Edits to a nanobody against a Myxococcales carrier domain-containing protein

The starting design was a 126-residue nanobody (VHH) that sat with all three CDR loops against helices and loops of its target, a carrier domain-containing protein from a Myxococcales bacterium. All structures and effects on binding were computational predictions, not measurements.

Target sequence, possibly one domain of the protein: MNELDKVALEALAARVAREPSALVPEQRLEEDLRLGSKGLFLLALEVGDALGRVMTFDALATIRTVGDFMALVRSAPTDDEAFQGEPVPSLVPSFVAASSG

Starting design: DVQLVESGGGLVQAGGSLRVSCAASGRTLGILAVGWFRQAPGKEREFVAAINWRRGSTYYADSVKGRFTISRDSAKNTVYLQMNSLKPEDTAVYYCAALDRLSYRGVFSPDGYNYWGQGTQVTVSS

Predicted starting complex, target first:
């Protein structure tokens, strides 16, 4: 299991008070695991922040199951991928700023 | 919720330098980026610079590239904008803003930012 899957699965398991090994893709987040929309948003914030990935409200509205959440985490753009995909013709990423932080 | 407070604005002669600061307090979990925007009288708020909160990648408007540097103090929740070689055209109220990753719609438009400071005036005299 790769690091991305491990981070996401462990975070989900902790929030729903289950062992990671007890979670299977078909389990429904709300109906089977009692994770409502507020809990899902908090989970997504935690995982997105840890992995540097962008999972928005619109994307989260499309998922129902453990498998859906794991697939979303895997497909979500990284923070920098999301920014560089924006149509701003005059914008060029700076190579200097990381060294000043 | 995160609260943002700008400081460091003032009057400076053309060619001079000024550093403005943005102190973030409250919950920073899920903040994707902090950006600086500016608004001159009678104009729309425009993008100046942004820094990715987690990775520190930086982005600049062409009009300030090479003159302004955005940075973050990793020990503090504070973002800085170092403004060098200032021009009268840089005169504006400077706002810092924070972008929530859940409601992300773009980093270069003010419409995408969820949290805003009160602004700090920067005036560049000729």
């Amino acid at each position: 299991m790769n690091e991305l899957d491990k981070v996401a699965l462990e975070a989900l398991a902790a929030r729903v008070a289950r062992e990671p090994s007890a979670l299977v893709p078909e389990q429904r987040l709300e109906e089977d695991l009692r994770l409502g929309s507020k809990g899902l948003f908090l989970l997504a914030l935690e995982v997105g922040d840890a992995l540097g990935r962008v999972m928005t409200f619109d994307a989260l509205a499309t998922i129902r199951t453990v498998g859906d959440f794991m697939a979303l985490v895997r497909s979500a753009p990284t923070d920098d991928e999301a920014f560089q995909g924006e149509p701003v013709p005059s914008l060029v990423p700076s190579f200097v700023a990381a060294s000043s932080g | 919720d995160v609260q943002l407070v700008e400081s460091g604005g003032g009057l400076v002669q053309a060619g001079g330098s000024l550093r403005v600061s943005c102190a973030a307090s409250g919950r920073t979990l899920g903040i994707l980026a902090v950006g600086w925007f500016r608004q001159a009288p009678g104009k729309e708020r425009e993008f100046v610079a942004a820094i990715n909160w987690r990775r520190g990648s930086t982005y600049y408007a062409d009009s300030v590239k090479g003159r302004f540097t955005i940075s973050r103090d990793s020990a503090k929740n504070t973002v800085y904008l170092q403004m060098n070689s200032l021009k009268p055209e840089d005169t504006a109220v400077y706002y810092c803003a924070a972008l929530d990753r859940l409601s992300y719609r773009g980093v270069f438009s003010p419409d995408g930012y969820n949290y805003w400071g009160q602004g700090t005036q920067v005036t560049v005299s000729s």

Residues are numbered sequentially along each chain, not by an antibody scheme. In the binder's CDR3, L102 lay against target F41, L45 and F57, and R101 formed a salt bridge with target D79. Side chains from all three CDRs gathered around target F83, while CDR2 also made polar contacts with target D79 and D80.

Per the model, G106->N in CDR3 probably impaired recognition of the target. The glycine had grazed target E86, and the asparagine only grazed P87. The binder shifted, and its L102, S103 and Y104 lost contact with target F41, F57 and F83, respectively. The loop may have needed glycine's flexibility, and the starting design remained the running best.

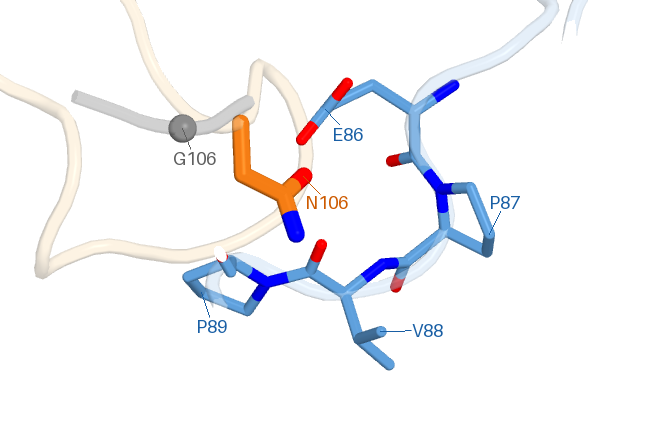
G106->N near target E86 and P87, with the old side chain in gray, the new one in orange and target residues in blue. Here and below, any dashes link polar atoms that lie close in one sampled model; a bond that most other predictions lack is treated as absent in the text.

Predicted binding under S57->M in CDR2 was preserved. The serine's hydrogen bond to target D80 gave way to methionine packing against the same residue, and binder Y104 gained packing against target E86. The exchange appeared roughly even, and the edit was not kept.

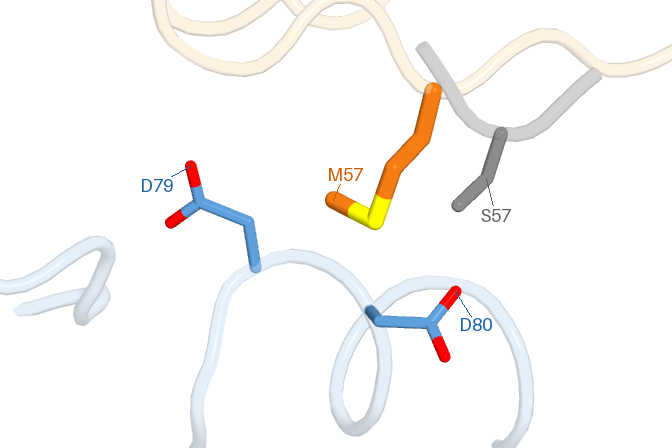
S57->M beside target D79 and D80.

A50->V within the binder's CDR2 was predicted to favor binding. Alanine had made no consistent contact, whereas valine reached target F83, whose aromatic ring plausibly suited the larger nonpolar side chain. The pose shifted, bringing binder F108 against target P87 and taking binder S103 and Y104 off target F57 and F83. This variant became the running best.

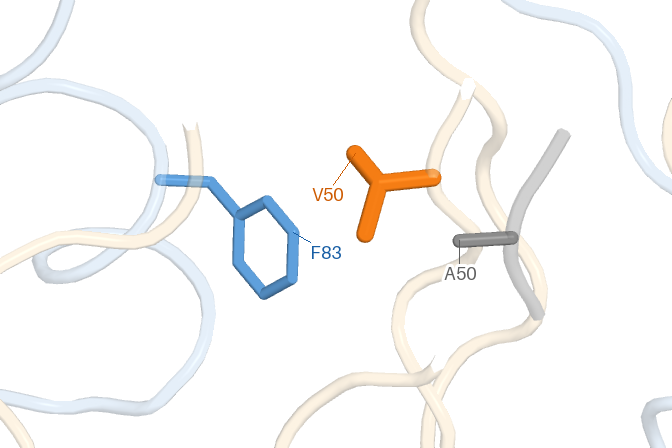
A50->V beside target F83.

Carrying S57->M on this new background, the modelled complex appeared far less stable than the running best. The serine no longer had a regular partner, and the methionine variant could not be placed reliably, so contacts did not explain why a previously neutral edit now cost so much. It was discarded.

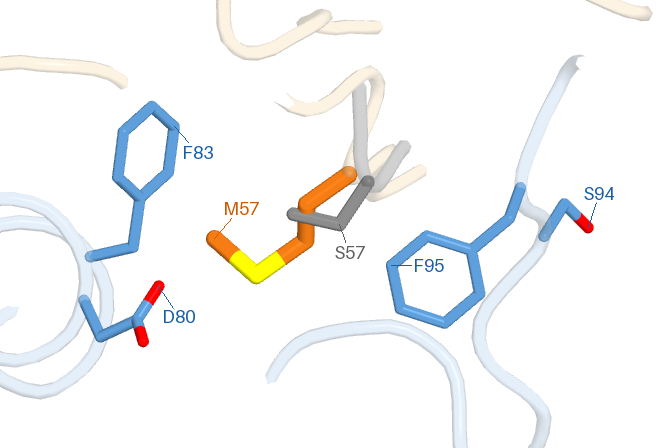
S57->M laid onto the earlier design's pose, near target D80, F83, S94 and F95.

The short version for L29->D in CDR1 with Y104->L in CDR3: likely much worse binding, as computed. Binder L29 had rested on target D49, while binder Y104 had contacted target V54, T56 and A82 and hydrogen-bonded to the A82 backbone. No dependable pose emerged. Aspartate might be repelled by D49, and leucine lacks tyrosine's hydroxyl, but the effects could not be separated. Both edits were dropped.

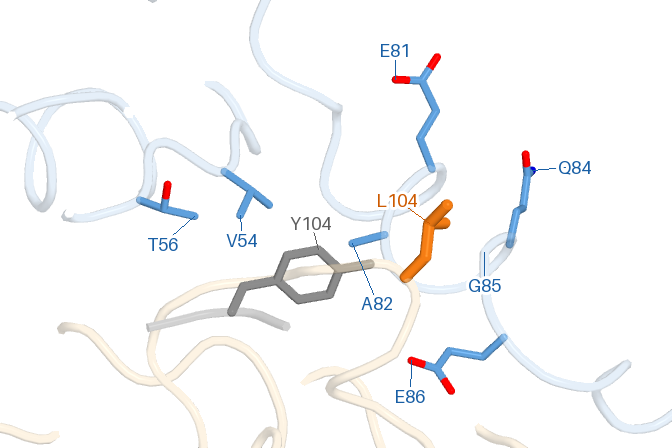
Y104->L laid onto the earlier design's pose, near target V54, T56 and A82.

Per the model, Y59->R in CDR2 probably impaired recognition. Tyrosine had lain against target F83; arginine contacted F83 and Q84 and hydrogen-bonded to their backbones. Binder R105 gained a salt bridge to target D58, but the pose moved and binder F108 left target P87. The new polar contacts apparently did not compensate in this setting, and the running best stood.

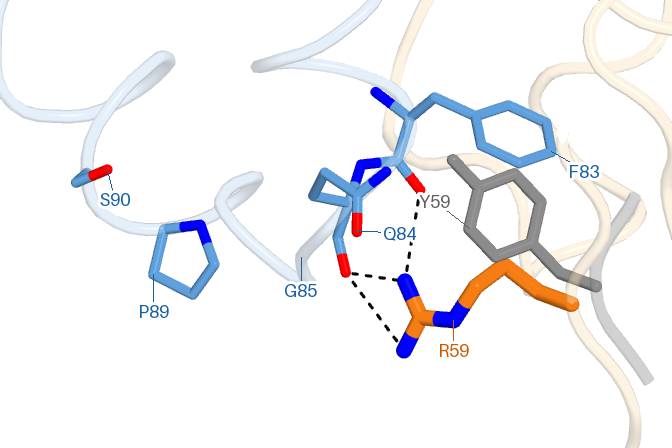
Y59->R beside target F83, Q84 and G85.

Predicted binding under G30->Y in CDR1 was severely impaired. Glycine had only brushed target L45 and D49. Tyrosine settled against L45 and the binder shifted: its Y104 gained a hydrogen bond to target E86, but its R101 lost packing against target G48 and a salt bridge to D49. The ring may have been too bulky for the earlier pose, and it was not retained.

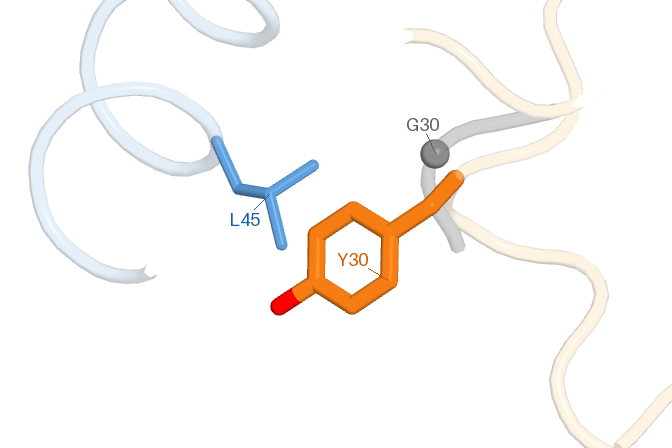
G30->Y beside target L45, with the old binder laid onto the new pose.

V50->E in CDR2 together with L102->I in CDR3 was predicted to disfavor binding strongly. The valine had contacted target F83, and the leucine had contacted target L45 and F57, with a backbone hydrogen bond to F57. The variant's position was uncertain. A charge beside F83 could be costly, as could a reshaped side chain at binder position 102, but neither edit was isolated and neither was kept.

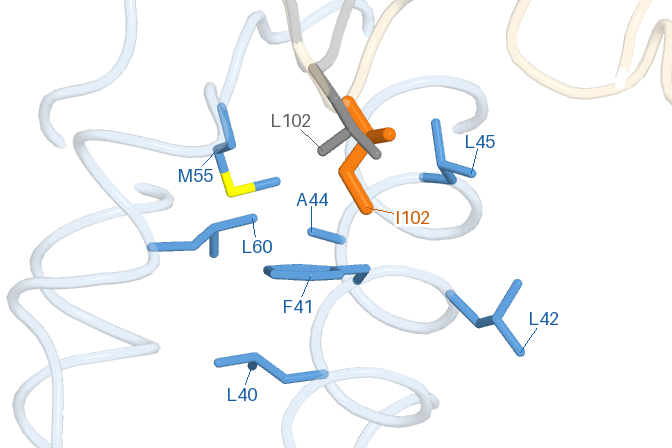
L102->I laid onto the earlier design's pose, near target F41, L45 and L60.

Carrying L102->F, the modelled complex appeared far less stable than the running best. Phenylalanine kept the leucine's contacts with target L45 and F57, including the backbone hydrogen bond, and added F41, A44 and L60. These wider contacts did not explain the decline, although the hydrophobic patch may have fitted leucine's shape better. Leucine stayed.

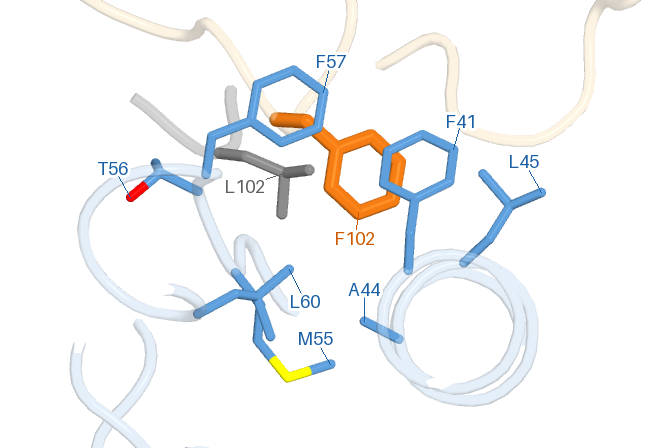
L102->F among target F41, A44, L45, F57 and L60.

For G30->A, the prediction in short was much worse binding. Glycine had lain just within reach of target L45 and D49, and the alanine variant had no reliable placement. Since both a methyl group and a ring fared badly, this CDR1 position may have required the close approach or backbone angles that glycine allows. Glycine was retained.

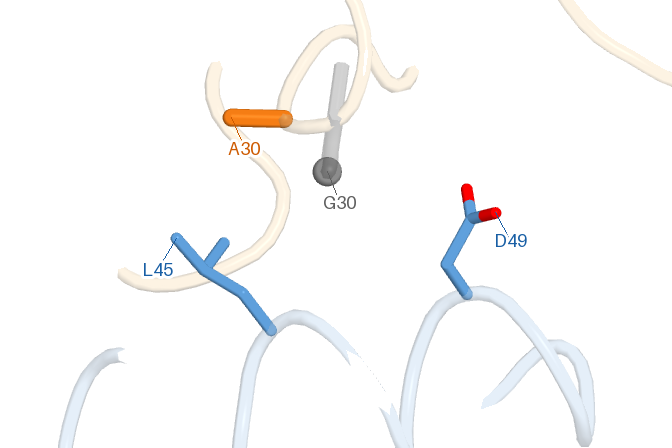
G30->A laid onto the earlier design's pose, near target L45 and D49.

Per the model, R54->F in CDR2 probably caused a large loss of recognition. Arginine had hydrogen-bonded to the backbone of target D49 and A50, near a helix end, and rested against G52. Phenylalanine cannot donate those bonds, which may be why no convincing pose was found. The edit was discarded.

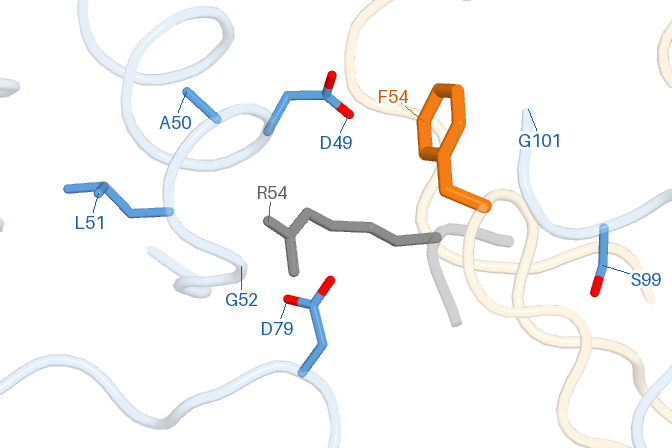
R54->F laid onto the earlier design's pose, near target D49, A50 and G52.

Computed binding under L29->A in CDR1 was preserved. Leucine had leaned on target D49, whereas alanine only skimmed L45 and D49 in a shifted pose. The larger side chain therefore seemed to contribute little. The running best was unchanged.

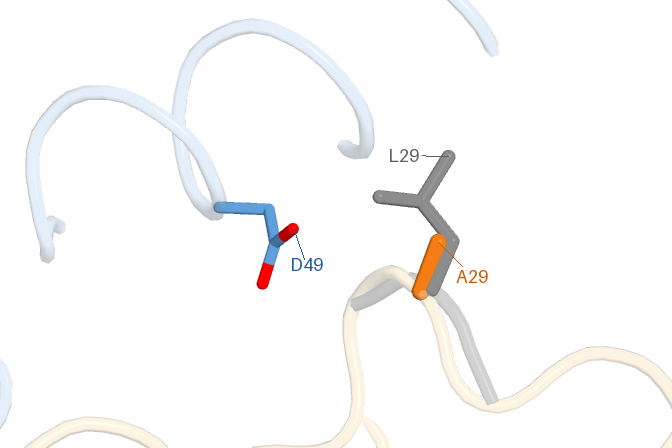
L29->A beside target D49, with the old binder laid onto the new pose.

Y59->R in CDR2 combined with D100->S in CDR3 was predicted to favor binding. Arginine kept the tyrosine's contact with target F83 and added a hydrogen bond to its backbone, while binder position 100 grazed target L45 both before and after. Binder R105 gained a salt bridge to target D58, although binder L29 left target D49 and binder L32 and A33 left target F83. Because Y59->R alone had done worse on the same background, D100->S made the difference, perhaps by removing negative charge near an acidic surface. It was not tried alone. The pair became the running best.

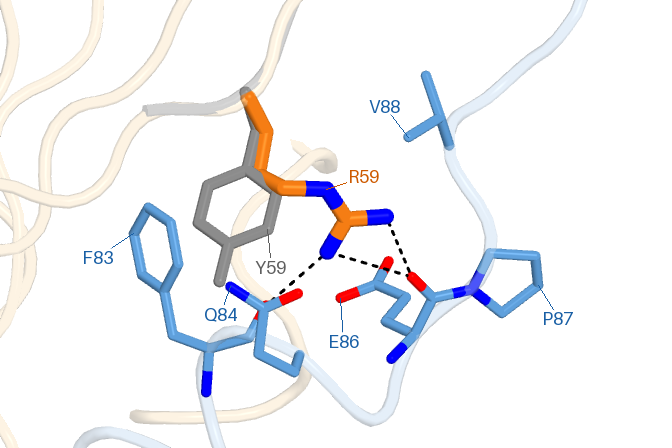
Y59->R near target F83, Q84 and E86, with the old binder laid onto the new pose.

Carrying S103->D in CDR3, the modelled complex appeared far less stable than the running best. Serine had hardly met target F57, whereas aspartate pressed against it. Binder L29 regained target D49 and binder R59 bonded to the target Q84 backbone, but the salt bridge from binder R105 to target D58 disappeared. A carboxylate beside an aromatic ring and an acidic residue was plausibly unfavorable. The edit was dropped.

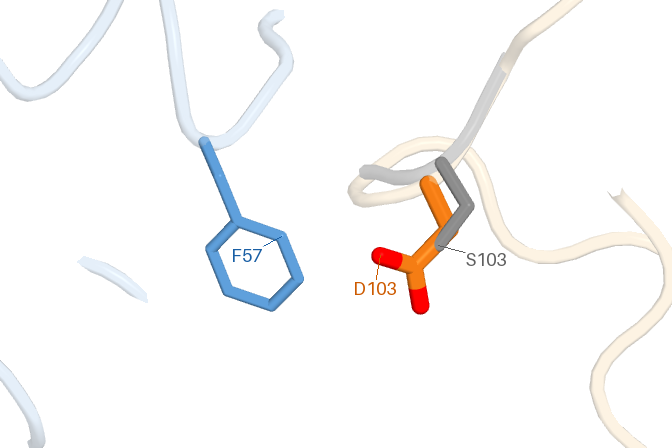
S103->D beside target F57.

The short version for L102->I alone: likely worse binding, according to the model. Isoleucine retained leucine's contacts with target L45 and F57 and the backbone hydrogen bond, and also reached F41, T56 and L60. Binder L29 regained target D49, but binder R105 lost target D58. Branching close to the backbone may have altered the loop's fit, and leucine again stayed.

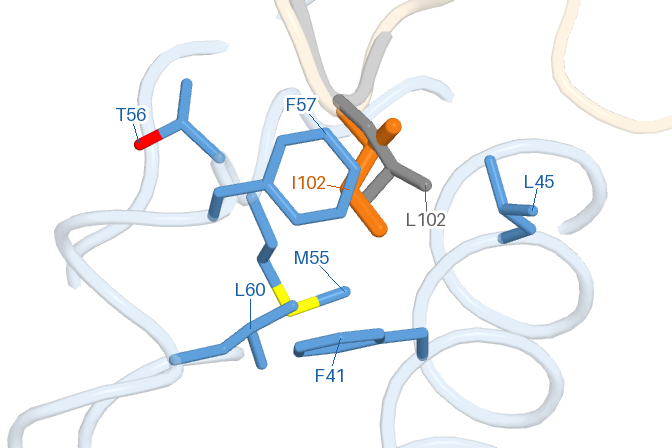
L102->I among target F41, L45, T56, F57 and L60.

Per the model, L29->G in CDR1 with R101->L in CDR3 probably impaired recognition severely. Binder position 29 went from contacting target L45 to grazing D49. The arginine had formed salt bridges with target D49 and D79 and a hydrogen bond to the R53 backbone; leucine offered only packing against L45, G48, D49 and V54. Binder A33 regained target F83, while binder L32 lost target V54. Lost charge pairing was a plausible cause, though the glycine could have contributed. Neither edit was kept.

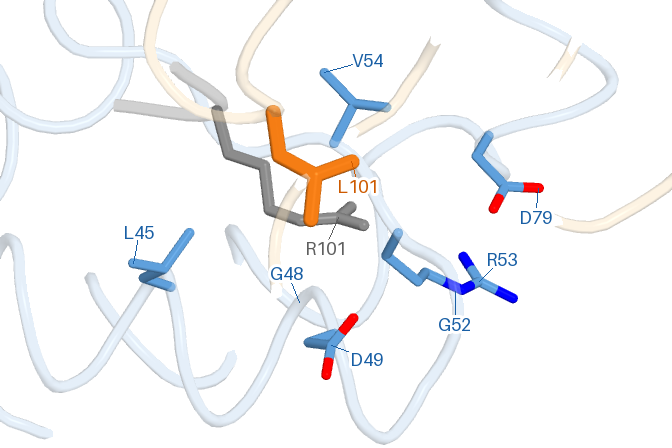
R101->L among target L45, G48, D49, V54 and D79.

Predicted binding under S57->M, now alongside binder V50, R59 and S100, was improved. Serine had only brushed target F83, whereas methionine lay along D79 and D80. Binder A33 and framework residue F47 gained contacts with target F83 and P87, respectively, and binder N52 hydrogen-bonded to target D79. The same edit had earlier been neutral and then very harmful, so its value apparently depended on the surrounding residues. This variant became the running best.

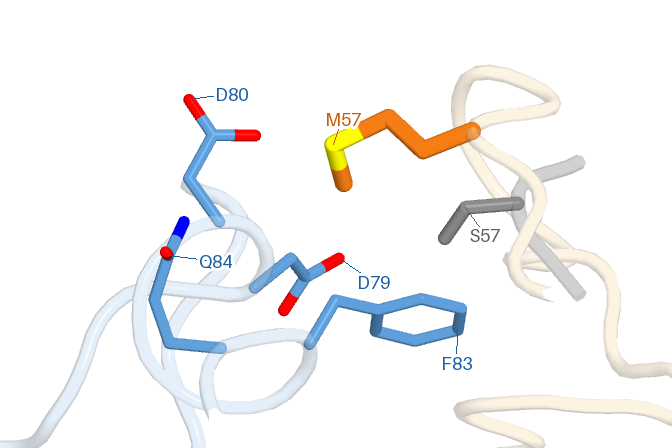
S57->M beside target D79, D80 and F83.

I51->L in CDR2 with R101->I in CDR3 was predicted to disfavor binding strongly. Binder position 51 made only marginal contact with target F83 in either form. Isoleucine at 101 met target L45 and V54 but gave up the arginine's salt bridges and hydrogen bond. In the shifted pose, binder R54 moved from the target D49 backbone to those of G48 and R53 and paired with D79, while binder G30 and L32 lost target D49 and D79, respectively. This again suggested a need for R101, without isolating it. Both edits were discarded.

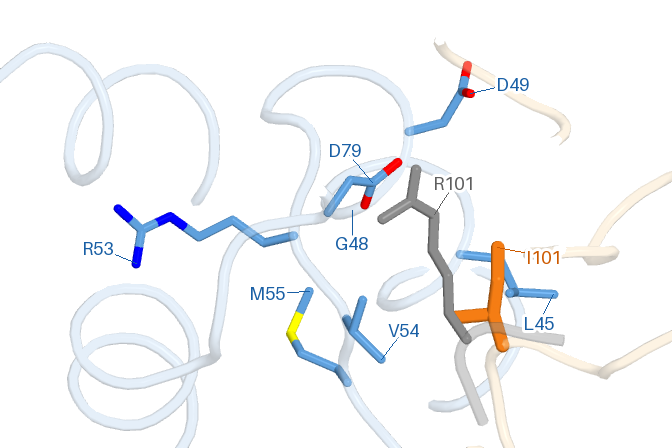
R101->I among target L45, D49, R53, V54 and D79.

The best design overall carried A50->V, S57->M, Y59->R and D100->S. Its predicted binding was far better than that of the starting design, and its interface was modelled with confidence.

Final design: DVQLVESGGGLVQAGGSLRVSCAASGRTLGILAVGWFRQAPGKEREFVAVINWRRGMTRYADSVKGRFTISRDSAKNTVYLQMNSLKPEDTAVYYCAALSRLSYRGVFSPDGYNYWGQGTQVTVSS

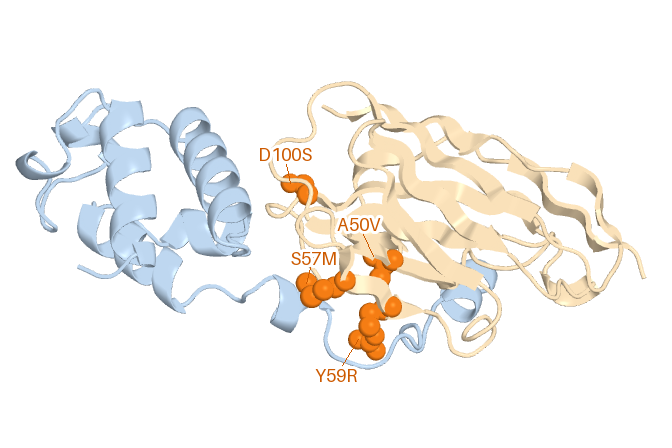
The whole final complex, with the target in pale blue, the binder in pale orange and side chains that differ from the start as orange spheres.

The predictions favored a binder that met the target's acidic groups and exposed backbone with arginines, and its hydrophobic patches with moderately sized nonpolar side chains. Binder R101 bridged target D49 and D79, and binder R54 bonded to the backbone at target D49 and A50. Leucine at binder position 102 suited target F41, L45 and F57, valine at 50 suited target F83, and binder Y104 supplied packing and a hydrogen bond at target A82. Glycine was preferred at binder positions 30 and 106, whereas position 29 tolerated alanine. Binder R59 was favored only together with S100, and M57 only once both were present.

The predictions argued against enlarging those glycines, putting nonpolar residues at binder positions 54 or 101, and placing acidic side chains near target F57 and possibly D49 or F83, although some of this evidence came from paired edits. They also argued against pursuing extra contacts for their own sake: at binder position 102, phenylalanine and isoleucine both touched more of the target than leucine, and both fared worse.